The target was sporulation initiation phosphotransferase F from Myxococcales, or possibly one domain of it. Its binding site ran along an exposed strand, with a partly acidic loop on one side and a helix on the other. All structures and effects on binding reported here came from computation, and none was measured in an experiment.

Target sequence: MKVLIADDEPRIAKSLARIIESYGYEPTLARDGLEAWELFAEDPQIWGLVITDIRMPKLDGVALVKRIRACGSDIRVVFISGHGEVPDVEGVAPAMFLAKPFRRAQLLDALNGI

Starting minibinder, 78 residues: QRYSAREIFALFRAIVEALERGASVEEVKRMLREGRLEPPADDAGVPPYPIPVPASMTREEMLREIEATARLVRARRQ

Here is the predicted structure of the unmutated complex.
Amino acid sequence: MKVLIADDEPRIAKSLARIIESYGYEPTLARDGLEAWELFAEDPQIWGLVITDIRMPKLDGVALVKRIRACGSDIRVVFISGHGEVPDVEGVAPAMFLAKPFRRAQLLDALNGI
Amino acid sequence: QRYSAREIFALFRAIVEALERGASVEEVKRMLREGRLEPPADDAGVPPYPIPVPASMTREEMLREIEATARLVRARRQ
């Protein structure tokens, strides 16, 4: 399964990728929401999961997912939420939300709830 | 009656907070049935637990999710 990971923090992105690889999935990293959108839009059908931070430069995670939904995709999405963030979730469902900091097990629970 | 995505997100935030304060699963279910679950203030953020936000959810589906959520809260506290 190909997984798109959108996060502008390199250490967090690499940590997510390692967890995803440990589950036999194929991570692709994007450093901001616009890069993530461009990767998704190039071939929308190859992706099985999107993991996105909410705050990112150029295009935030909510805006990214709204564009994905506008394509007609119901791809599974996990949002990674920073402290004090409560995003407007209209138009992004179906989705899972996971606040940081989180443990490996909590990310795995989010993946299994999908 | 179905909850919207916005309502589900708010209700799950409230459920986690009640469970973290020590409310029992049955007490939280009662609060949901009675419409007494109030979400925390926005500056409290999202709790460090997975929160599912499907496009819609019935009250019965939400009641079932409370049990699963309680297991996650209990595991984190230990």

In the starting model, binder Ile51 and Val53 paired backbone to backbone with target Phe97 and Ala95. From the binder's first helix, Arg6 formed salt bridges with target Asp88 and Glu90, while Phe9 rested against target Pro87, Val89 and Phe97. Each design was made from the best one so far, called the baseline. All replacements were in the binder, and residues numbered above 78 belong to the target.

Pro50→Phe, Ile51→Pro and Leu72→Arg together left predicted affinity about the same. Loop residue 50 traded target Leu98, Asp109 and Ala110 for Phe97. Proline, lacking an amide hydrogen, gave up the strand pairing at 51, and Arg72 in the third helix lost touch with Asp109. New aromatic contact may have offset these losses. The starting design remained the baseline.

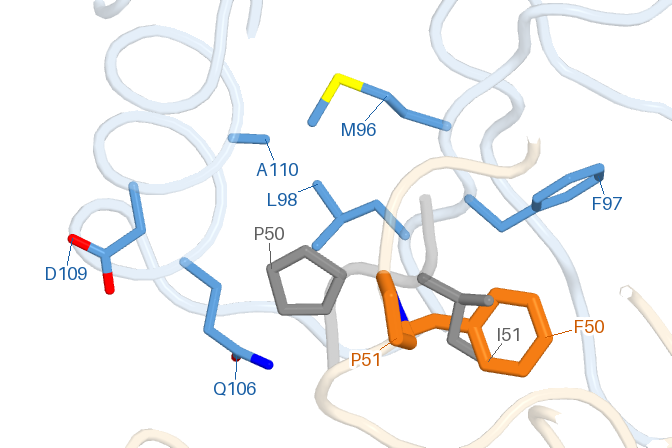
Pro50→Phe and Ile51→Pro near target Phe97, Leu98 and Asp109, with old side chains in gray, new ones in orange and target residues in blue. The close-ups each come from a single predicted structure, whose polar contacts are dashed; only those that persist from model to model count as bonds in the text.

With Asp42→Glu, Tyr49→Pro and Val53→Ala, predicted affinity decreased sharply, and the binder could not be placed reliably. Loop residues 42 and 49 had only grazed the target, whereas Val53 had leaned on Phe97. A smaller strand side chain or a proline-constrained loop could have been responsible.

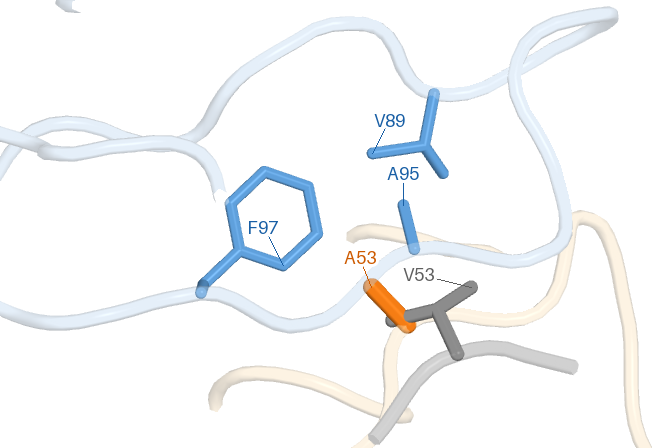
Val53→Ala beside target Val89, Ala95 and Phe97.

The loop replacements Pro47→Arg, Tyr49→Met and Pro50→Ser decreased predicted affinity and left the binding geometry uncertain. Pro50 had lain against target Leu98, Asp109 and Ala110. Removing both prolines may have loosened the approach to the binder's strand.

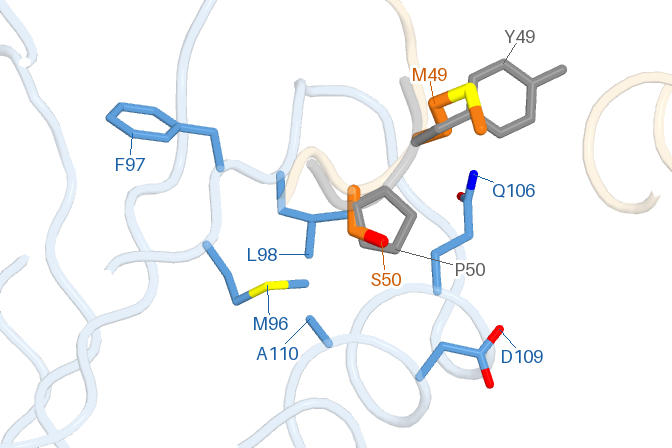
Pro50→Ser and Tyr49→Met near target Phe97, Leu98, Gln106 and Asp109.

A design combining Pro48→Asp, Tyr49→Pro, Ile51→Phe and Pro54→Lys showed a large decrease in predicted affinity. The backbones of Pro48 and Ile51 had hydrogen-bonded to target Gln106 and Phe97, respectively. With the strand and both adjoining loops altered, no dependable arrangement emerged, so the cause could not be narrowed down.

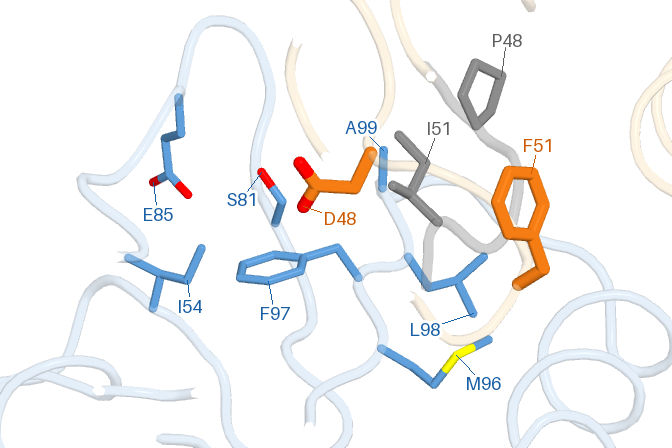
Pro48→Asp and Ile51→Phe, laid onto the baseline's pose, near target Glu85, Phe97, Leu98 and Ala99.

Pro47→Gly and Glu65→Met increased predicted affinity, and both entered the baseline. Loop residue 47 still only brushed target Ala99, and residue 65 in the third helix had no lasting contact before or after. Binder Phe9 did gain a nonpolar contact with Val86, so the benefit may have come indirectly, through a small change in seating.

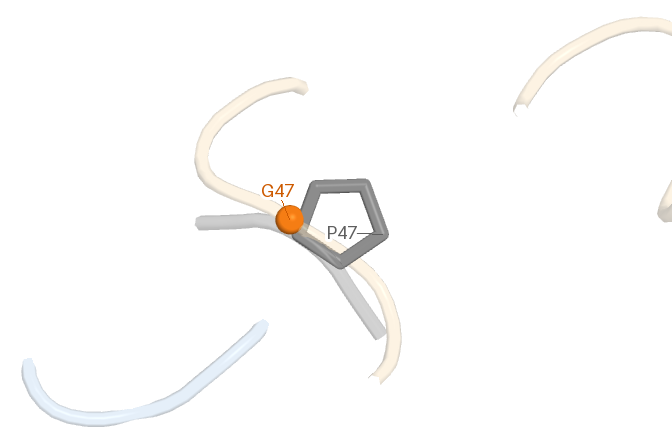
Pro47→Gly, with no target residue near enough to be drawn.

After Ala18→Leu, Arg33→Ala and Pro54→Arg, predicted affinity increased, and this design became the baseline. Helix positions 18 and 33 stayed off the interface. Pro54 had skimmed target Ala93 and Pro94, whereas Arg54 hydrogen-bonded to the backbone of Ala95. Binder Val53 also settled against Ala93 and Ala95, and Met65 reached Ile114. Firmer attachment at this end of the strand plausibly outweighed the loss of Pro48's hydrogen bond to Gln106.

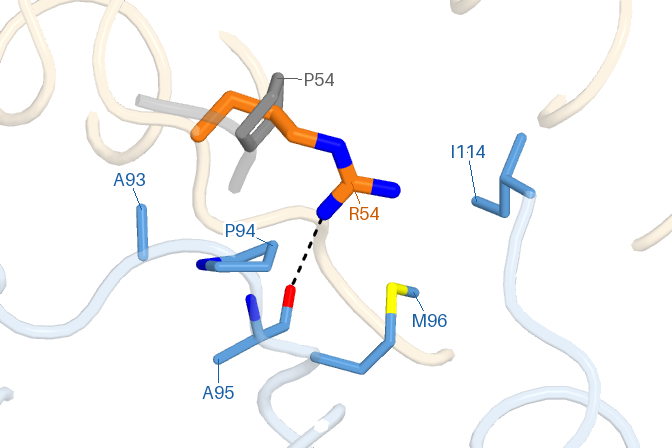
Pro54→Arg beside target Ala93, Pro94 and Ala95.

Phe9→Leu, Asp43→Thr and Pro48→Arg brought a decrease in predicted affinity. The Phe9 ring had covered target Pro87, Val89 and Phe97, but leucine only just reached Val86, and binder Arg6 lost its salt bridges. Thr43 made no stable contact, while Arg48 gained a backbone hydrogen bond to Gln106. Leucine may have been too small to hold the first helix on this hydrophobic patch.

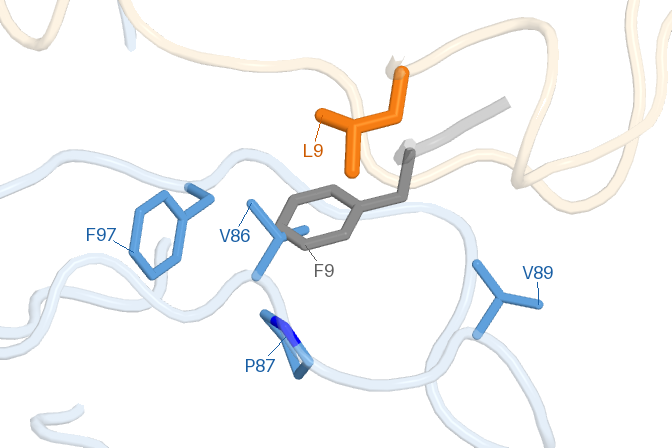
Phe9→Leu among target Val86, Pro87, Val89 and Phe97.

When Ile51→Val was paired with Arg76→Lys, predicted affinity decreased greatly. Val51 kept the backbone pairing with target Phe97. In the third helix, Lys76 kept the salt bridge to Asp109 but lacked arginine's contact with Ala105, and Leu72 came away from Asp109. These modest contact changes did not fully explain so large an effect.

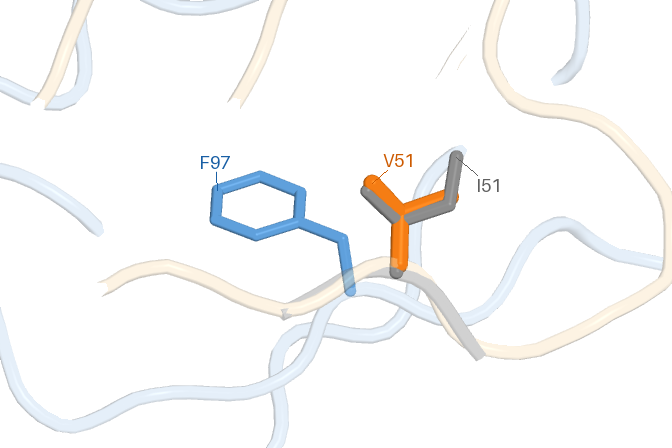
Ile51→Val next to target Phe97.

For Ala5→Gln, Asp42→Thr, Ile51→Val and Leu72→Phe, the result was a steep decrease in predicted affinity, with no trustworthy model of the complex. Ala5 and Asp42 had been peripheral, while Ile51 had paired with target Phe97 and Leu72 had sat against Asp109 and Ile114. Shortening residue 51 or crowding the third helix with a ring were both possible causes.

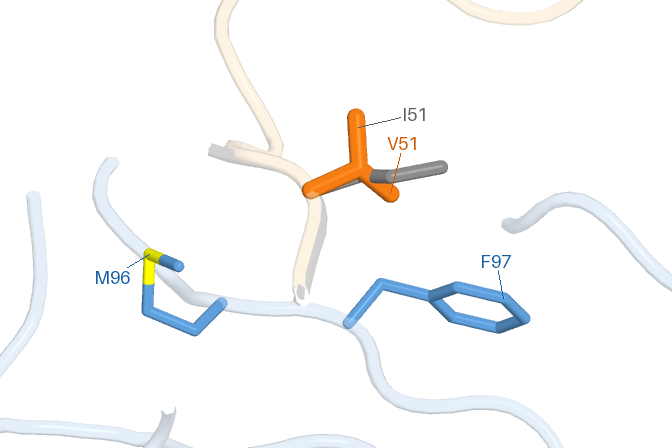
Ile51→Val beside target Met96 and Phe97.

Val46→Met, Pro48→His, Pro52→Leu and Arg76→Ile strongly decreased predicted affinity. Met46 extended its reach from target Phe97 to Leu98 and Ala99, His48 made a backbone hydrogen bond to Gln106, and Leu52 pressed on Met96. However, Ile76 met Gln106 and had no charge to offer Asp109, while binder Val53 lost its packing against Ala93 and Ala95. The added contacts apparently did not make up for those displaced.

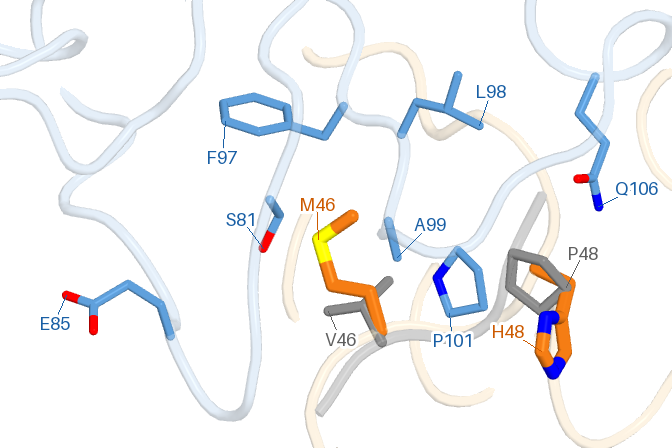
Val46→Met and Pro48→His near target Phe97, Leu98, Ala99 and Gln106.

With Gly45→His, Met65→Tyr and Arg76→Asp, predicted affinity increased, and all three were carried forward. Reversing the charge at 76 switched its salt bridge from target Asp109 to Arg103, showing that this region offered partners of either sign. Tyr65 stayed on Ile114, now joined by binder Pro50 and Ala68, while His45 lightly touched His83. The new ion pair and fuller cover of hydrophobic Ile114 may both have contributed.

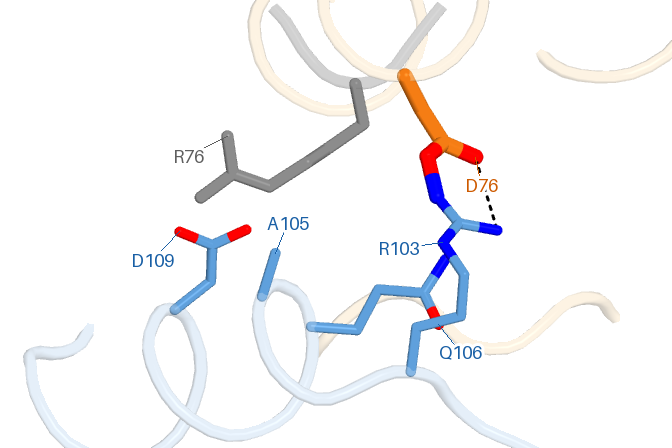
Arg76→Asp near target Arg103, Ala105, Gln106 and Asp109.

Ile51→Val with Ala68→Met produced a large decrease in predicted affinity. Val51 retained both backbone and side-chain contact with target Phe97. Ala68 had fitted against Ile114, but the longer methionine only grazed Gly113, and binder Arg6 lost its salt bridges to Asp88 and Glu90. Either change in size could have shifted the helices relative to the strand.

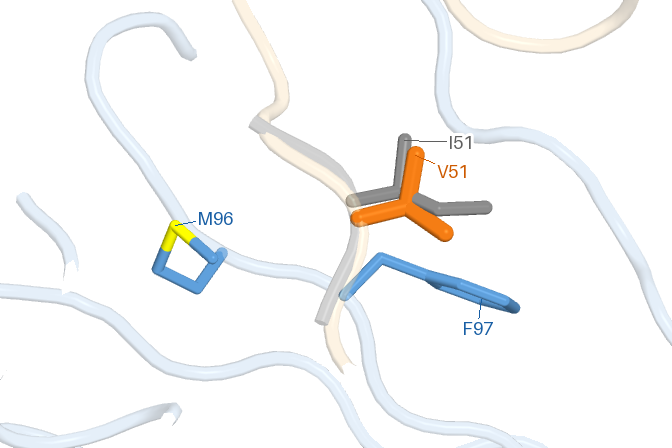
Ile51→Val with target Met96 and Phe97.

In the design carrying Asp42→Glu, Asp43→Thr, Pro52→Asn and Val53→Thr, predicted affinity decreased markedly. Glu42 stayed on target Val86, Thr43 gained a backbone hydrogen bond to His83, and Asn52 remained against Met96. Thr53 kept the pairing with Ala95, but binder Ile51 no longer nestled against Phe97, nor Phe9 against Val86. Polar side chains at 52 and 53 were perhaps costly to bury on so nonpolar a surface.

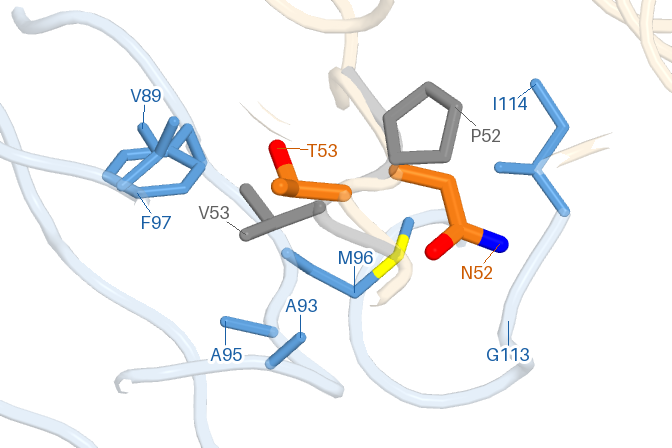
Val53→Thr and Pro52→Asn near target Val89, Ala95, Met96 and Phe97.

Phe9→Pro, Asp43→Phe and Pro52→Thr decreased predicted affinity severely, leaving the binder's position unresolved. Phe9 had spanned target Val86, Pro87, Val89 and Phe97, Pro52 had rested on Met96, and Asp43 had been marginal. Proline at 9 removed the ring and probably disturbed the first helix as well.

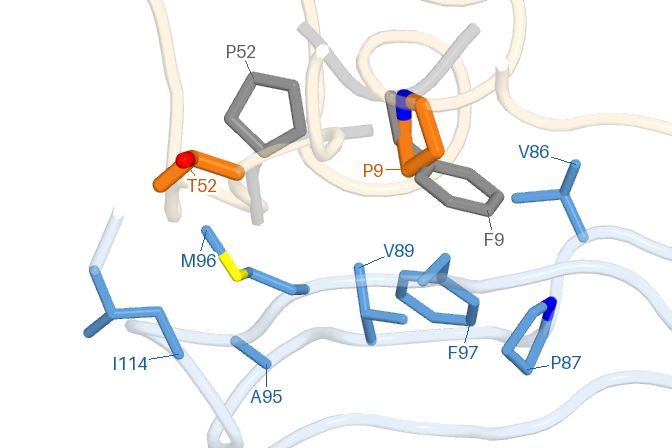
Phe9→Pro and Pro52→Thr near target Val86, Val89, Met96 and Phe97.

Following Val53→Lys and Asp76→Asn, predicted affinity decreased sharply, and no reliable complex was obtained. Val53 had been tucked against target Val89 and Ala95, an unlikely home for a long, charged side chain. Neutral asparagine also could not reproduce Asp76's salt bridge to Arg103.

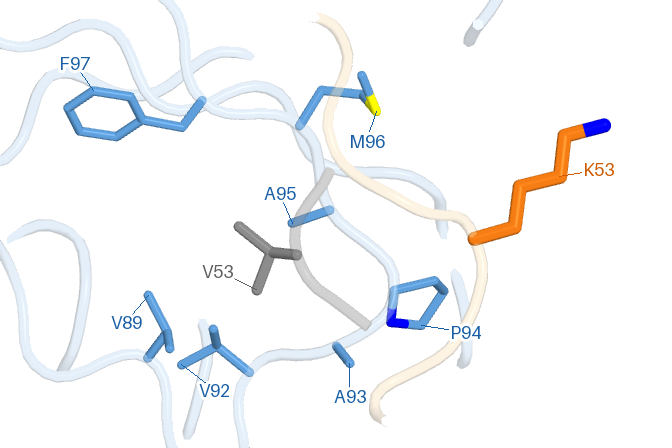
Val53→Lys, laid onto the baseline's pose, among target Val89, Ala93, Ala95 and Phe97.

Ile51→Ala, Pro52→Ala, Tyr65→Met and Asp76→Ala led to a major decrease in predicted affinity. Ala51 still paired with and touched target Phe97, but Ala52 had little hold on Met96. Residues 65 and 76 let go of Ile114 and Arg103, and Arg6 lost its salt bridges. This suggested that strand pairing needed support from the helices on either side.

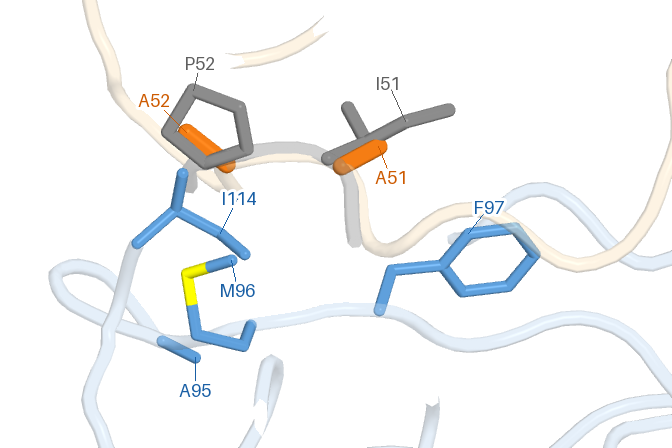
Ile51→Ala and Pro52→Ala beside target Ala95, Met96, Phe97 and Ile114.

Combining Ile51→Trp, Arg54→Ile and Thr69→Met greatly decreased predicted affinity. Trp51 preserved the contacts with target Phe97, and residues 54 and 69 touched the target only faintly before and after. Arg6 again parted from Asp88 and Glu90, possibly because the bulky indole displaced the binder's first helix.

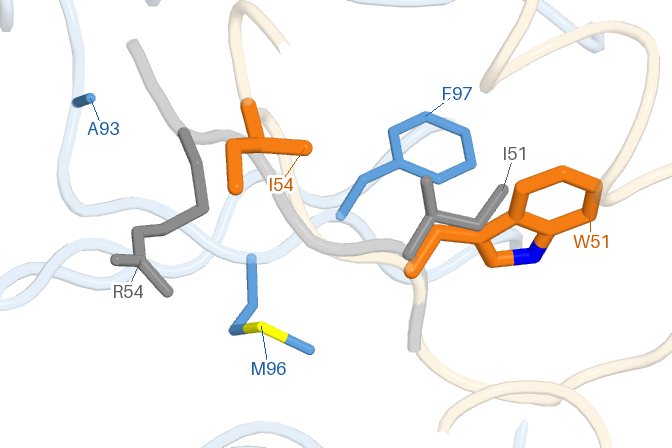
Ile51→Trp and Arg54→Ile near target Ala93, Met96 and Phe97.

With Val46→Thr, Gly47→Pro, Arg64→Ala and Asp76→Arg, predicted affinity increased, giving a new baseline. Thr46 sat more closely on target Ala99 than valine had, Pro47 remained peripheral, and position 64 stayed out of contact. Arg76 exchanged the salt bridge to Arg103 for one to Asp109 and lay along Ala105, while binder Arg13 regained Val86. Positions 47 and 76 had returned to their starting residues, so glycine and aspartate there need not have driven the earlier gains.

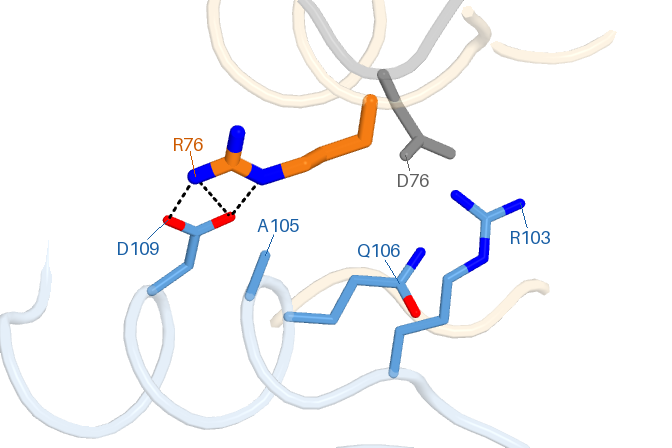
Asp76→Arg near target Arg103, Ala105, Gln106 and Asp109.

Arg6→Tyr, Pro50→Lys, Pro52→Gln and Gln78→Asn decreased predicted affinity steeply, and the binder found no well-defined placement. Tyrosine could not supply Arg6's charge to target Asp88 and Glu90, and lysine replaced a compact ring that had fitted against Asp109 and Ala110. Those changes seemed likelier causes than the ones at 52 and 78, where contact had been slight.

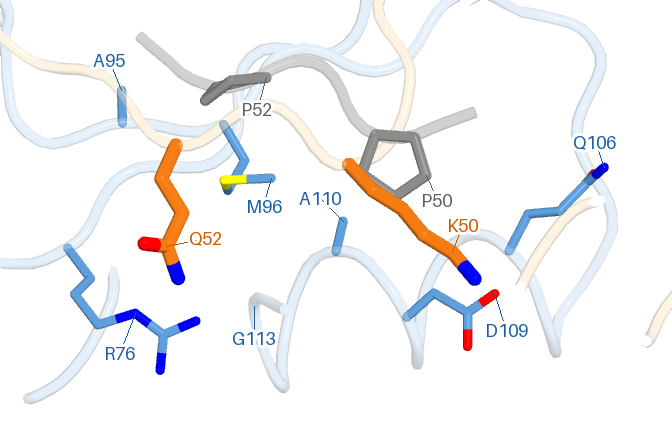
Pro50→Lys and Pro52→Gln, laid onto the baseline's pose, near target Met96, Asp109 and Ala110.

The best design overall was the one made by Val46→Thr, Gly47→Pro, Arg64→Ala and Asp76→Arg. Its predicted affinity was far above that of the start, and its interface was modelled with confidence. The net replacements were Ala18→Leu, Arg33→Ala, Gly45→His, Val46→Thr, Pro54→Arg, Arg64→Ala and Glu65→Tyr, none of which was tested alone.

Final sequence: QRYSAREIFALFRAIVELLERGASVEEVKRMLAEGRLEPPADDAHTPPYPIPVRASMTREEMLAYIEATARLVRARRQ

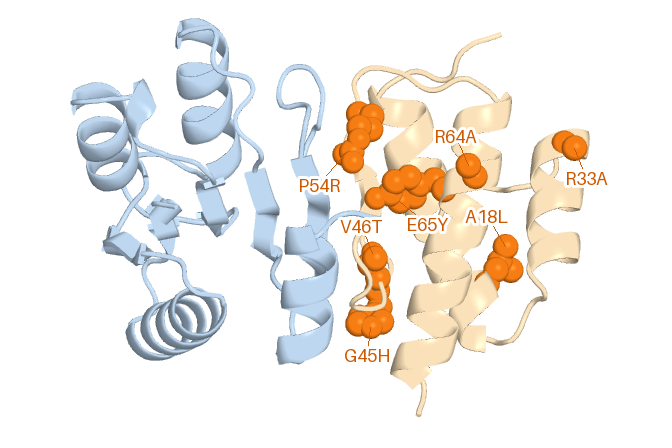
The final complex, with the target in pale blue, the binder in pale orange and side chains that differ from the start as orange spheres.

The predictions favored a binder strand paired with target Ala95 and Phe97 and carrying nonpolar side chains: Ile51, Pro52 and Val53, followed by Arg54 to hydrogen-bond with the target backbone. On the first helix, they favored an aromatic Phe9 over target Val86, Pro87, Val89 and Phe97, and a positive Arg6 facing Asp88 and Glu90. On the other flank, binder Tyr65 and a small Ala68 covered Ile114, Pro50 and Leu72 met Asp109, and Thr46 and Pro48 held the loop against Ala99 and Gln106. Position 76 suited a salt bridge, either arginine to Asp109 or aspartate to Arg103.

The predictions argued against removing the ring at 9, putting polar or charged residues at 52 and 53, or leaving 76 uncharged, though each came with other replacements. Designs with valine, alanine, phenylalanine or tryptophan at 51 all fared far worse, and only the one with proline there, alongside Phe50 and Arg72, held level. Above all, they favored keeping both flanks engaged: every design in which Arg6 lost its salt bridges had lower predicted affinity, even when it gained contacts elsewhere.